Engineer: The target is a bacterial HTH arsR-type domain-containing protein.

Target sequence: MSDDACELLCIDFDHAESLRTALPDEDLLARRAERLRALGEPTRLRIAHALHVGDELCVCDLAWIVGASKGLVSHHLRLLRAAGLVASRREGKLVMYRLSADGSGLLAAVRSLEAQVYPA

Starting minibinder sequence: SNFTREELIAIGVLALGQYEGMTPEEVMADPAKRREYLSDLEKMSYDSLYELAADYLAENYGWSPD

Here is the predicted structure of the unmutated complex.
Amino acid sequence: MSDDACELLCIDFDHAESLRTALPDEDLLARRAERLRALGEPTRLRIAHALHVGDELCVCDLAWIVGASKGLVSHHLRLLRAAGLVASRREGKLVMYRLSADGSGLLAAVRSLEAQVYPA
Amino acid sequence: SNFTREELIAIGVLALGQYEGMTPEEVMADPAKRREYLSDLEKMSYDSLYELAADYLAENYGWSPD
């Protein structure tokens, strides 16, 4: 077995301790991970983009726009809502969906990475 | 993790129907809806299929992956 197996710290102990102490709270990191996972699916990204541009849309609108069944869109909206990335309200007999503040912010971060790819 | 892709798709058909307010019997009696759902499901990755199926099984049967 190679002596390259890492059984000891590469950095000094006090520095390692300070880094451990600086980690965000475990519950906070779990919530961040859940939000990232919720948006990190191609159809959910398409739904989020449609809501960004269209502001408020119902399930039928989204199904048409993203090219999926209403059942599949409903599934993804449930997951986005559970992660706090979309909100819903009733308008008559329809349920309308929009990005929450958290959803808008996370999508904006994703879109800012894309802006670096296209030269003038 | 012990589901085949075909098993996940079968569960997915029922899951998508349920989101649209259909019982399993109603889904099985509607070939046009089954074709629509299969079109969605056949394009999905294994991980996305698993996510859909796990959610359905948890909601309806109390199932968990452990």
């Amino acid at each position: 077995m190679s002596d390259d197996a890492c059984e000891l710290l590469c950095i000094d102990f006090d520095h390692a301790e300070s880094l451990r102490t600086a980690l965000p709270d475990e519950d906070l990191l779990a919530r961040r991970a859940e939000r990232l996972r919720a948006l990190g699916e191609p159809t959910r990204l398409r739904i989020a983009h449609a809501l960004h541009v269209g502001d408020e849309l119902c399930v039928c609108d989204l199904a048409w726009i993203v090219g999926a069944s209403k059942g599949l869109v409903s599934h993804h909206l449930r997951l986005l809502r559970a992660a706090g990335l979309v909100a819903s309200r009733r308008e008559g007999k329809l349920v309308m969906y929009r990005l929450s503040a958290d959803g808008s912010g996370l999508l904006a971060a994703v879109r800012s990475l894309e802006a670096q790819v296209y030269p003038a | 993790s012990n589901f085949t892709r075909e098993e996940l798709i079968a569960i997915g058909v029922l899951a998508l129907g349920q989101y649209e307010g259909m019982t399993p019997e109603e889904v099985m009696a509607d070939p046009a809806k089954r074709r629509e759902y299969l079109s969605d499901l056949e394009k999905m990755s294994y991980d996305s299929l698993y996510e859909l199926a796990a959610d359905y099984l948890a909601e309806n049967y109390g199932w968990s992956p452990d």

Analyst: All structures and binding effects here are computed predictions, not laboratory measurements.

Engineer: Does T4S+A58G strengthen the binder's hold on the target?

Analyst: Yes, predicted binding strengthens, and this candidate becomes the running best. Binder position 4 lies in a loop and 58 in helix 4. Each loses a methyl group, but neither touches the target steadily before or after, so contacts don't explain the gain.

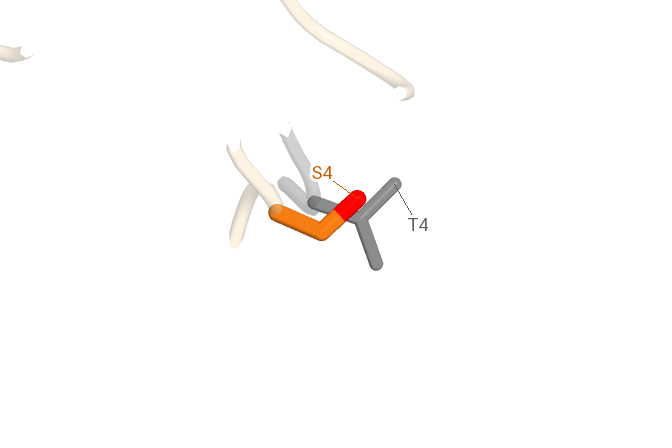
T4S, old side chain gray and new orange, with no target residue (blue in close-ups) near enough to draw. Throughout, dashed lines are the polar contacts of just the one model drawn; only those that persist from model to model count as bonds in the text.

Engineer: Real talk, is L52H bad news for binding?

Analyst: Yes, predicted binding suffers badly. The binder's L52, in helix 4, rests against target H75, and with histidine there no reliable bound arrangement emerges. A polar ring may be a poor substitute for leucine's branched, nonpolar shape.

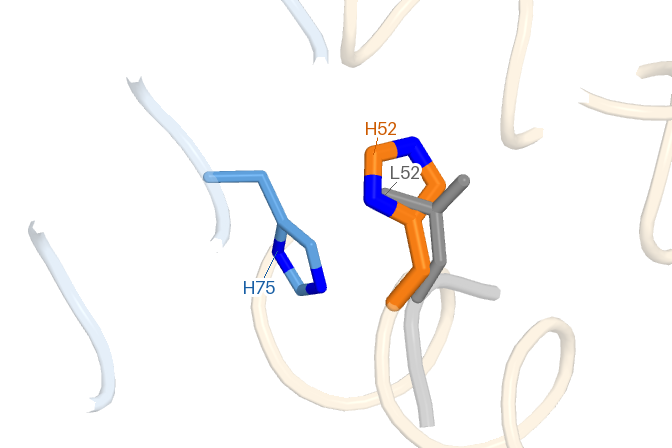
L52H beside target H75.

Engineer: Assess whether L16Y+M44Q is likely to gain or lose affinity.

Analyst: Likely to lose a great deal. Binder L16 in helix 1 lies against target G71 and L72, and the binder's loop residue M44 also meets that leucine. The candidate can't be placed with confidence. Tyrosine may crowd this patch, or glutamine may be too polar for it.

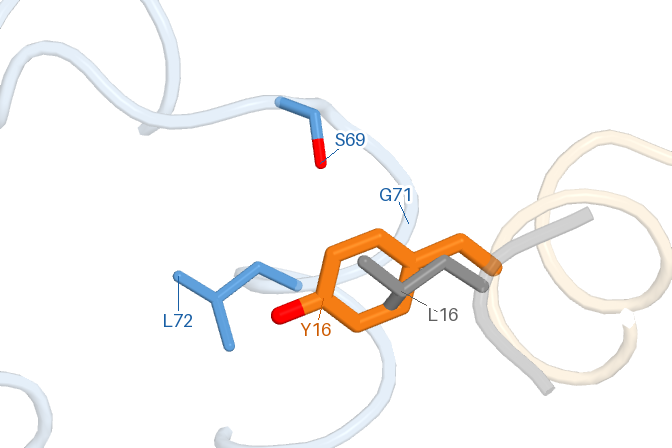
L16Y with target S69, G71 and L72.

Engineer: Does E20Q+L52Y strengthen binding?

Analyst: No, modelled binding gets far weaker. Binder E20, in helix 1, contacts target K70 and G71 and hydrogen-bonds to the G71 backbone. Glutamine removes its charge, while tyrosine adds bulk where leucine meets target H75. Either could explain why the binder's placement becomes uncertain.

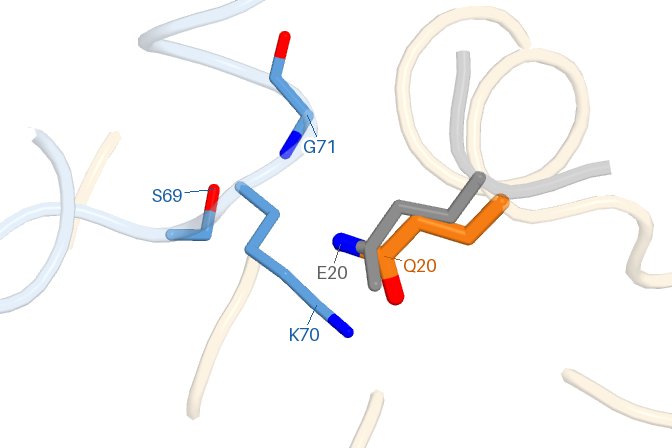
E20Q laid onto the earlier design's pose, near target S69, K70 and G71.

Engineer: Is M28E bad news for binding?

Analyst: No, good news: predicted binding rises, and M28E joins T4S+A58G in the running best. This helix 2 position trades a nonpolar side chain for an acidic one. Neither keeps contact with the target, so the interface offers no direct explanation.

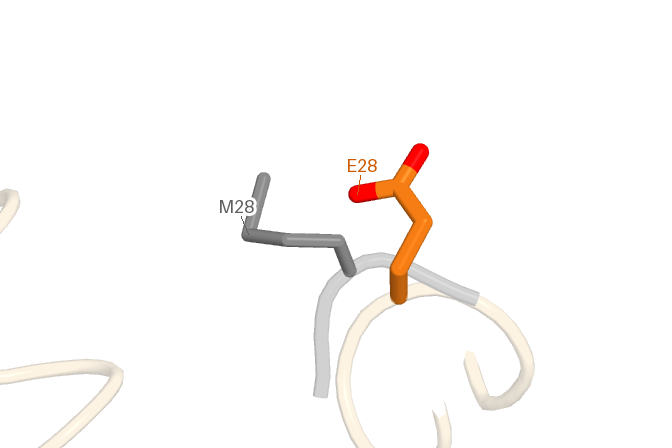
M28E, with no target residue close enough to show.

Engineer: Is Y19H+E20D likely to gain or lose affinity?

Analyst: Likely to lose heavily. In helix 1, binder Y19 spans target G71, S74, H75 and R78, whereas the smaller histidine misses R78. Binder D20 keeps the hydrogen bond to the target's G71 backbone but loses the packing against K70 and G71. Binder L16 also loses touch with that glycine. Reach seems to matter, though the two mutations aren't separated.

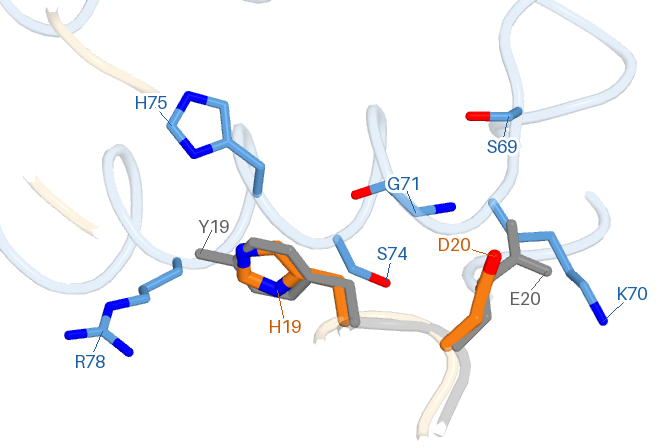
Y19H+E20D with target K70, G71, S74, H75 and R78.

Engineer: Does E6D+D55P make binding stronger?

Analyst: Yes, computed binding strengthens, and both mutations carry forward. Binder position 6, in helix 1, has no lasting target contact either way. In helix 4, proline gives up D55's packing and salt bridge with target R78, while binder Y19 gains a hydrogen bond to that arginine. Proline usually strains a helix, but removing the aspartate may free the arginine to meet the tyrosine. Neither mutation can take sole credit.

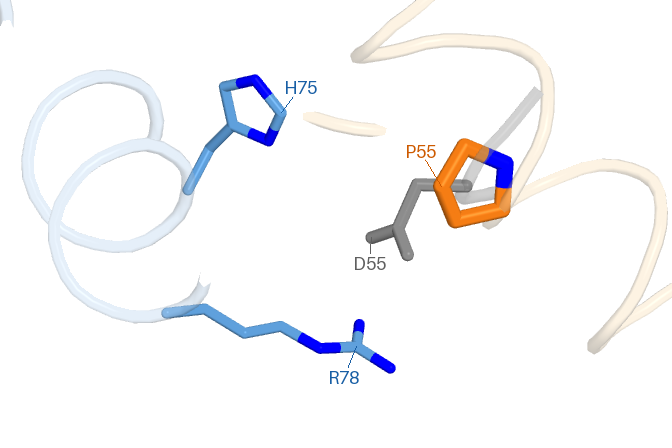
D55P near target H75 and R78.

Engineer: Frankly, is L52M bad news?

Analyst: Yes, binding is predicted to suffer greatly. Methionine still lies against target H75, as leucine does, so the contacts alone don't explain it. Since both are nonpolar, I infer that this position needs leucine's particular shape.

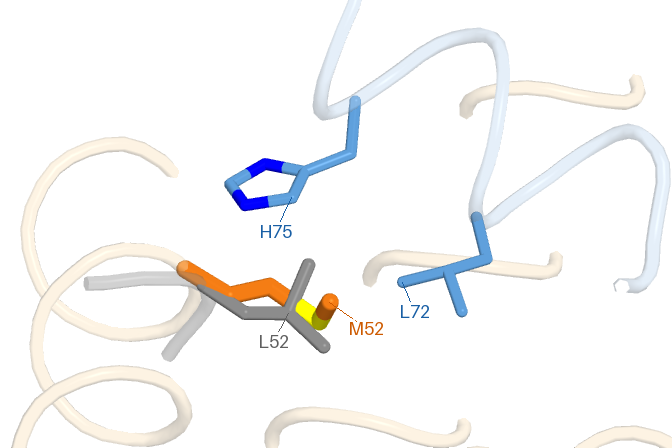
L52M beside target L72 and H75.

Engineer: Assess whether S39A+E51D gains or loses affinity.

Analyst: It likely loses affinity. Binder position 39, in helix 3, makes no stable target contact before or after. Binder E51, in helix 4, forms a salt bridge with target R44 and leans on L79, while the shorter aspartate only grazes target H75. Binder Y19 switches its hydrogen bond from target R78 to H75, binder E59 loses its salt bridge to R78, and binder D40 picks up target A68. The shorter acid plausibly can't reach its partners, though S39A may contribute.

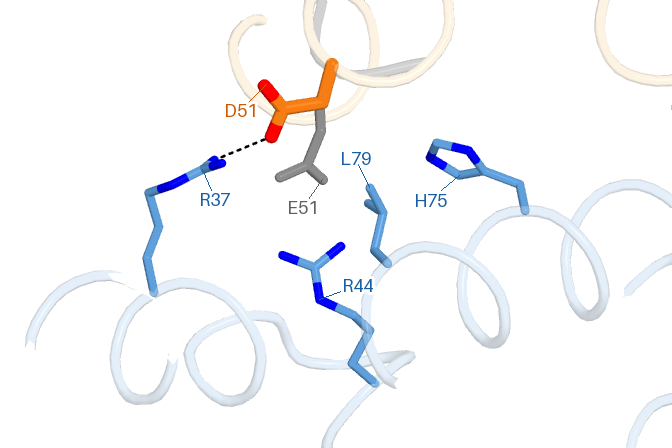
E51D with target R37, R44, H75 and L79.

Engineer: Does S39A+P55D strengthen binding?

Analyst: No, predicted binding gets weaker. Restoring binder D55 brings back its salt bridge to target R78, and binder Y19 loses its hydrogen bond there. That fits the idea that they compete for the arginine, although S39A, still without steady contact, clouds the comparison.

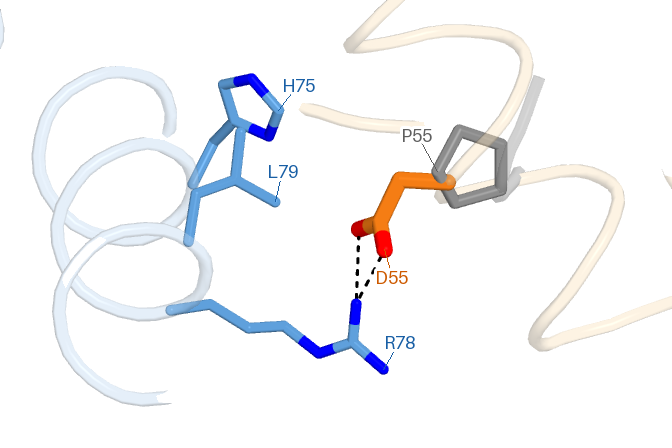
P55D with target H75, R78 and L79.

Engineer: Is Y19R+E51D bad news for binding?

Analyst: Yes, modelled binding suffers severely, and no dependable complex appears. Arginine replaces the binder's broadly packed ring with a positive charge near target R78, which may repel it. Aspartate again shortens the acid that reaches target R44.

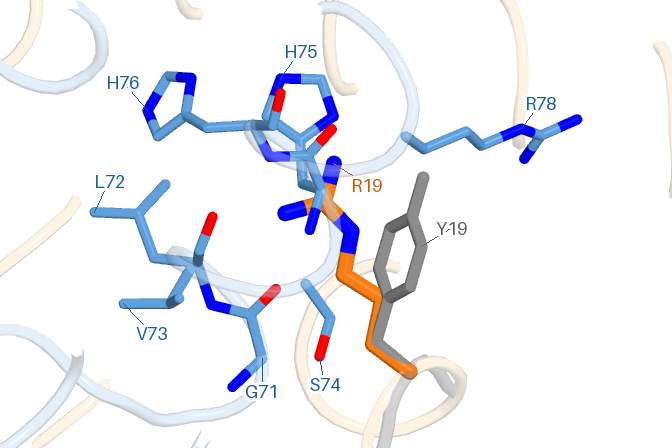
Y19R laid onto the earlier design's pose, with target residues including G71, S74, H75 and R78.

Engineer: Would you expect L16Y+E36D to gain or lose affinity?

Analyst: To lose a lot. Binder E36, in helix 3, sits against target S69 in the running best, but this candidate has no trustworthy placement. Both candidates with tyrosine at 16 fare poorly, hinting at limited room beside target G71 and L72, though neither isolates it.

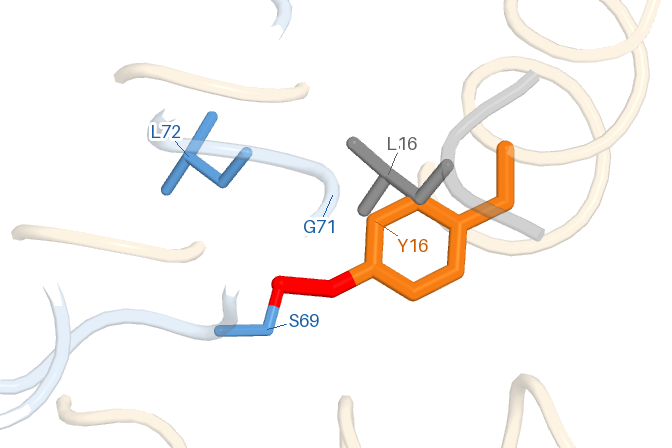
L16Y next to target S69, G71 and L72.

Engineer: Does L16G+L52V tighten binding?

Analyst: No, predicted binding is much weaker, with the bound arrangement unresolved. Glycine removes the side chain covering target G71 and L72, and valine has less reach toward target H75. Both also favor helices less than leucine does, so packing or folding could suffer.

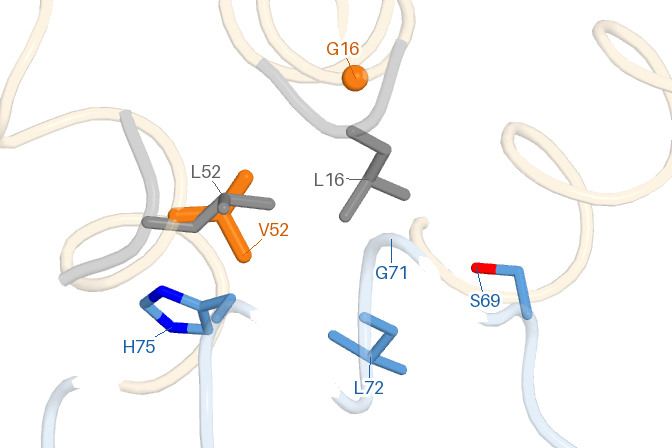
L16G+L52V laid onto the earlier design's pose, with target S69, G71, L72 and H75.

Engineer: Real talk, is D40Q+E59F bad news?

Analyst: Yes, computed binding drops sharply. Binder D40, in helix 3, hydrogen-bonds to the side chain and backbone of target S69 and touches L72. Glutamine keeps all that and adds target A68. In helix 4, phenylalanine forfeits E59's salt bridge to target R78 and finds no steady partner. The lost bridge is a plausible cause, but so is the lost charge at 40.

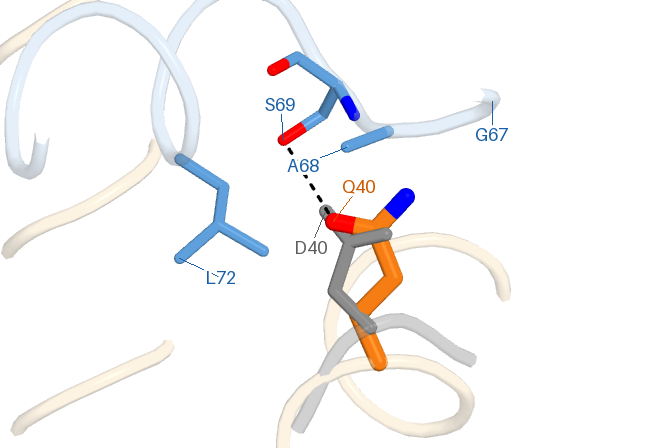
D40Q with target G67, A68, S69 and L72.

Engineer: Assess which way affinity is likely to go with E51Q+L52F.

Analyst: Likely far down, and the binder has no convincing position on the target. Glutamine keeps glutamate's length but cannot form the salt bridge to target R44, while phenylalanine brings a rigid ring to target H75. Either could be responsible.

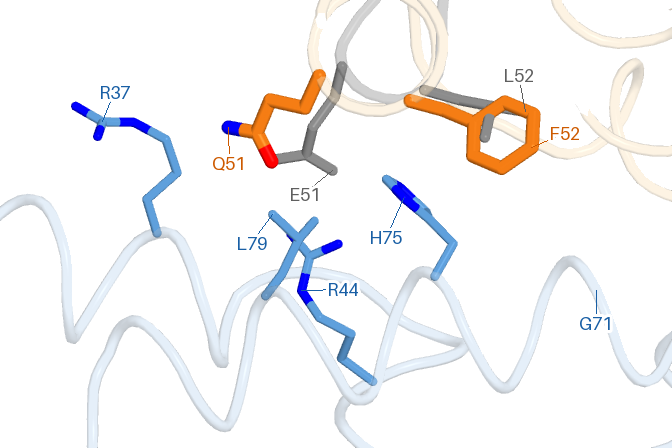
E51Q+L52F with target R37, R44, G71, H75 and L79.

Engineer: Does L52S+E59V strengthen binding?

Analyst: No, it is predicted to get far weaker, and the complex is too uncertain to read. Small, polar serine probably can't replace leucine against target H75, and valine has no charge to pair with target R78.

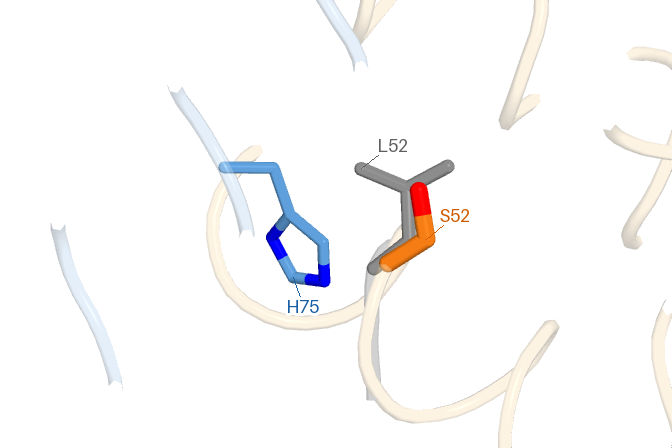
L52S laid onto the earlier design's pose, beside target H75.

Engineer: Is Y19F+L52M bad news for binding?

Analyst: Yes, predicted binding falls steeply. Without the hydroxyl, binder F19 still meets target G71, H75 and R78 but loses the S74 contact and the hydrogen bond to R78. Binder E59's salt bridge goes too, while M52 stays against target H75. L52M alone already brings a large loss, so the hydroxyl's own worth remains unclear.

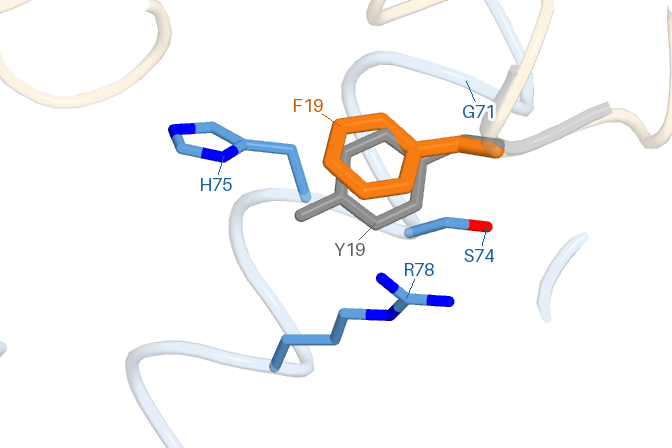
Y19F with target G71, S74, H75 and R78.

Engineer: Is E36H likely to gain or lose affinity?

Analyst: Likely to lose, by a wide margin. Histidine keeps glutamate's contact with target S69, and binder D40 gains one with target A68, so contacts don't account for it. Glutamate's charge or flexibility may matter here.

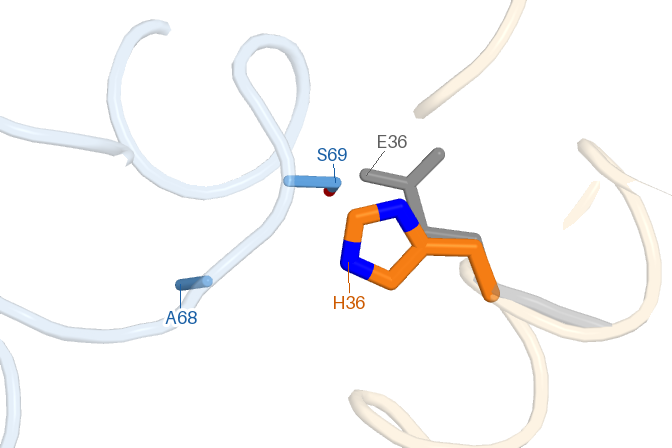
E36H near target A68 and S69.

Engineer: Does E20K+E59W strengthen binding?

Analyst: No, modelled binding weakens greatly, with no credible bound arrangement. Lysine puts a positive charge beside target K70, and tryptophan removes the acid paired with target R78. Both plausibly spoil the charge match.

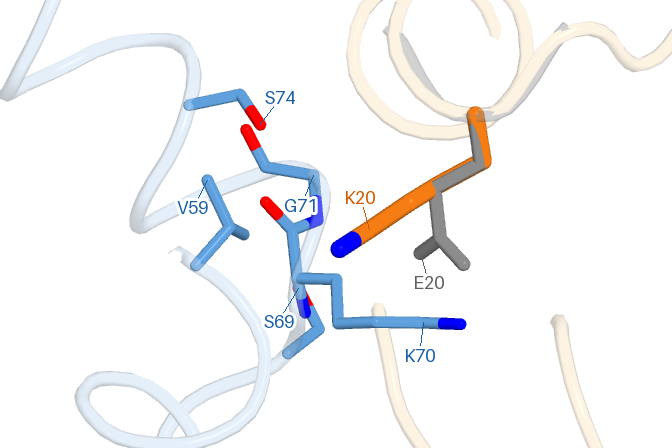
E20K laid onto the earlier design's pose, with target residues including S69, K70, G71 and S74.

Engineer: Which design comes out best overall?

Analyst: The one carrying T4S+E6D+M28E+D55P+A58G, which is predicted to bind far better than the start.

Its sequence: SNFSRDELIAIGVLALGQYEGMTPEEVEADPAKRREYLSDLEKMSYDSLYELAAPYLGENYGWSPD

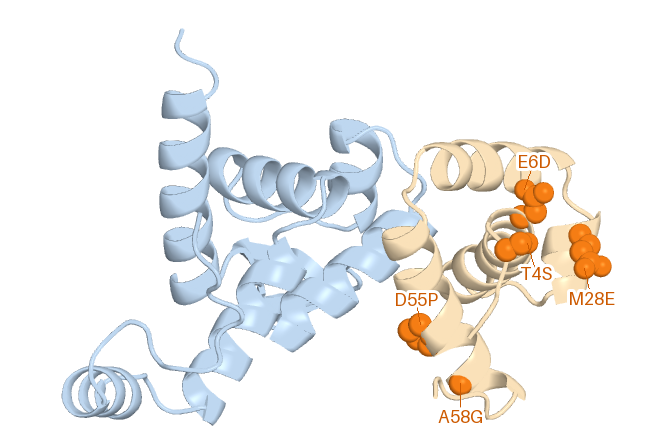
The whole final complex, target pale blue and binder pale orange, with side chains that differ from the start as orange spheres.

Engineer: So what does this target want from a binder?

Analyst: The predictions favor closely fitted packing against the target helix bearing G71, L72 and H75. The binder supplies leucines at 16 and 52, methionine at 44, and tyrosine at 19, which also hydrogen-bonds to target R78. The case for L52 is clearest, since even methionine fares much worse.

Around that core, they favor binder acids: E20 beside target K70 and G71, E36 and D40 at target S69, E51 paired with target R44, and E59 with target R78. Of these, only E36 is changed alone. Binder Y37 touches target S69 and binder S48 hydrogen-bonds to target E41, but neither is varied.

They disfavor resizing the leucines, replacing the tyrosine, and shortening, neutralizing or reversing those acids. Yet an extra salt bridge doesn't guarantee a predicted gain, as the favored design has proline at 55 instead of aspartate. Every improving candidate leaves the core and those five acids intact.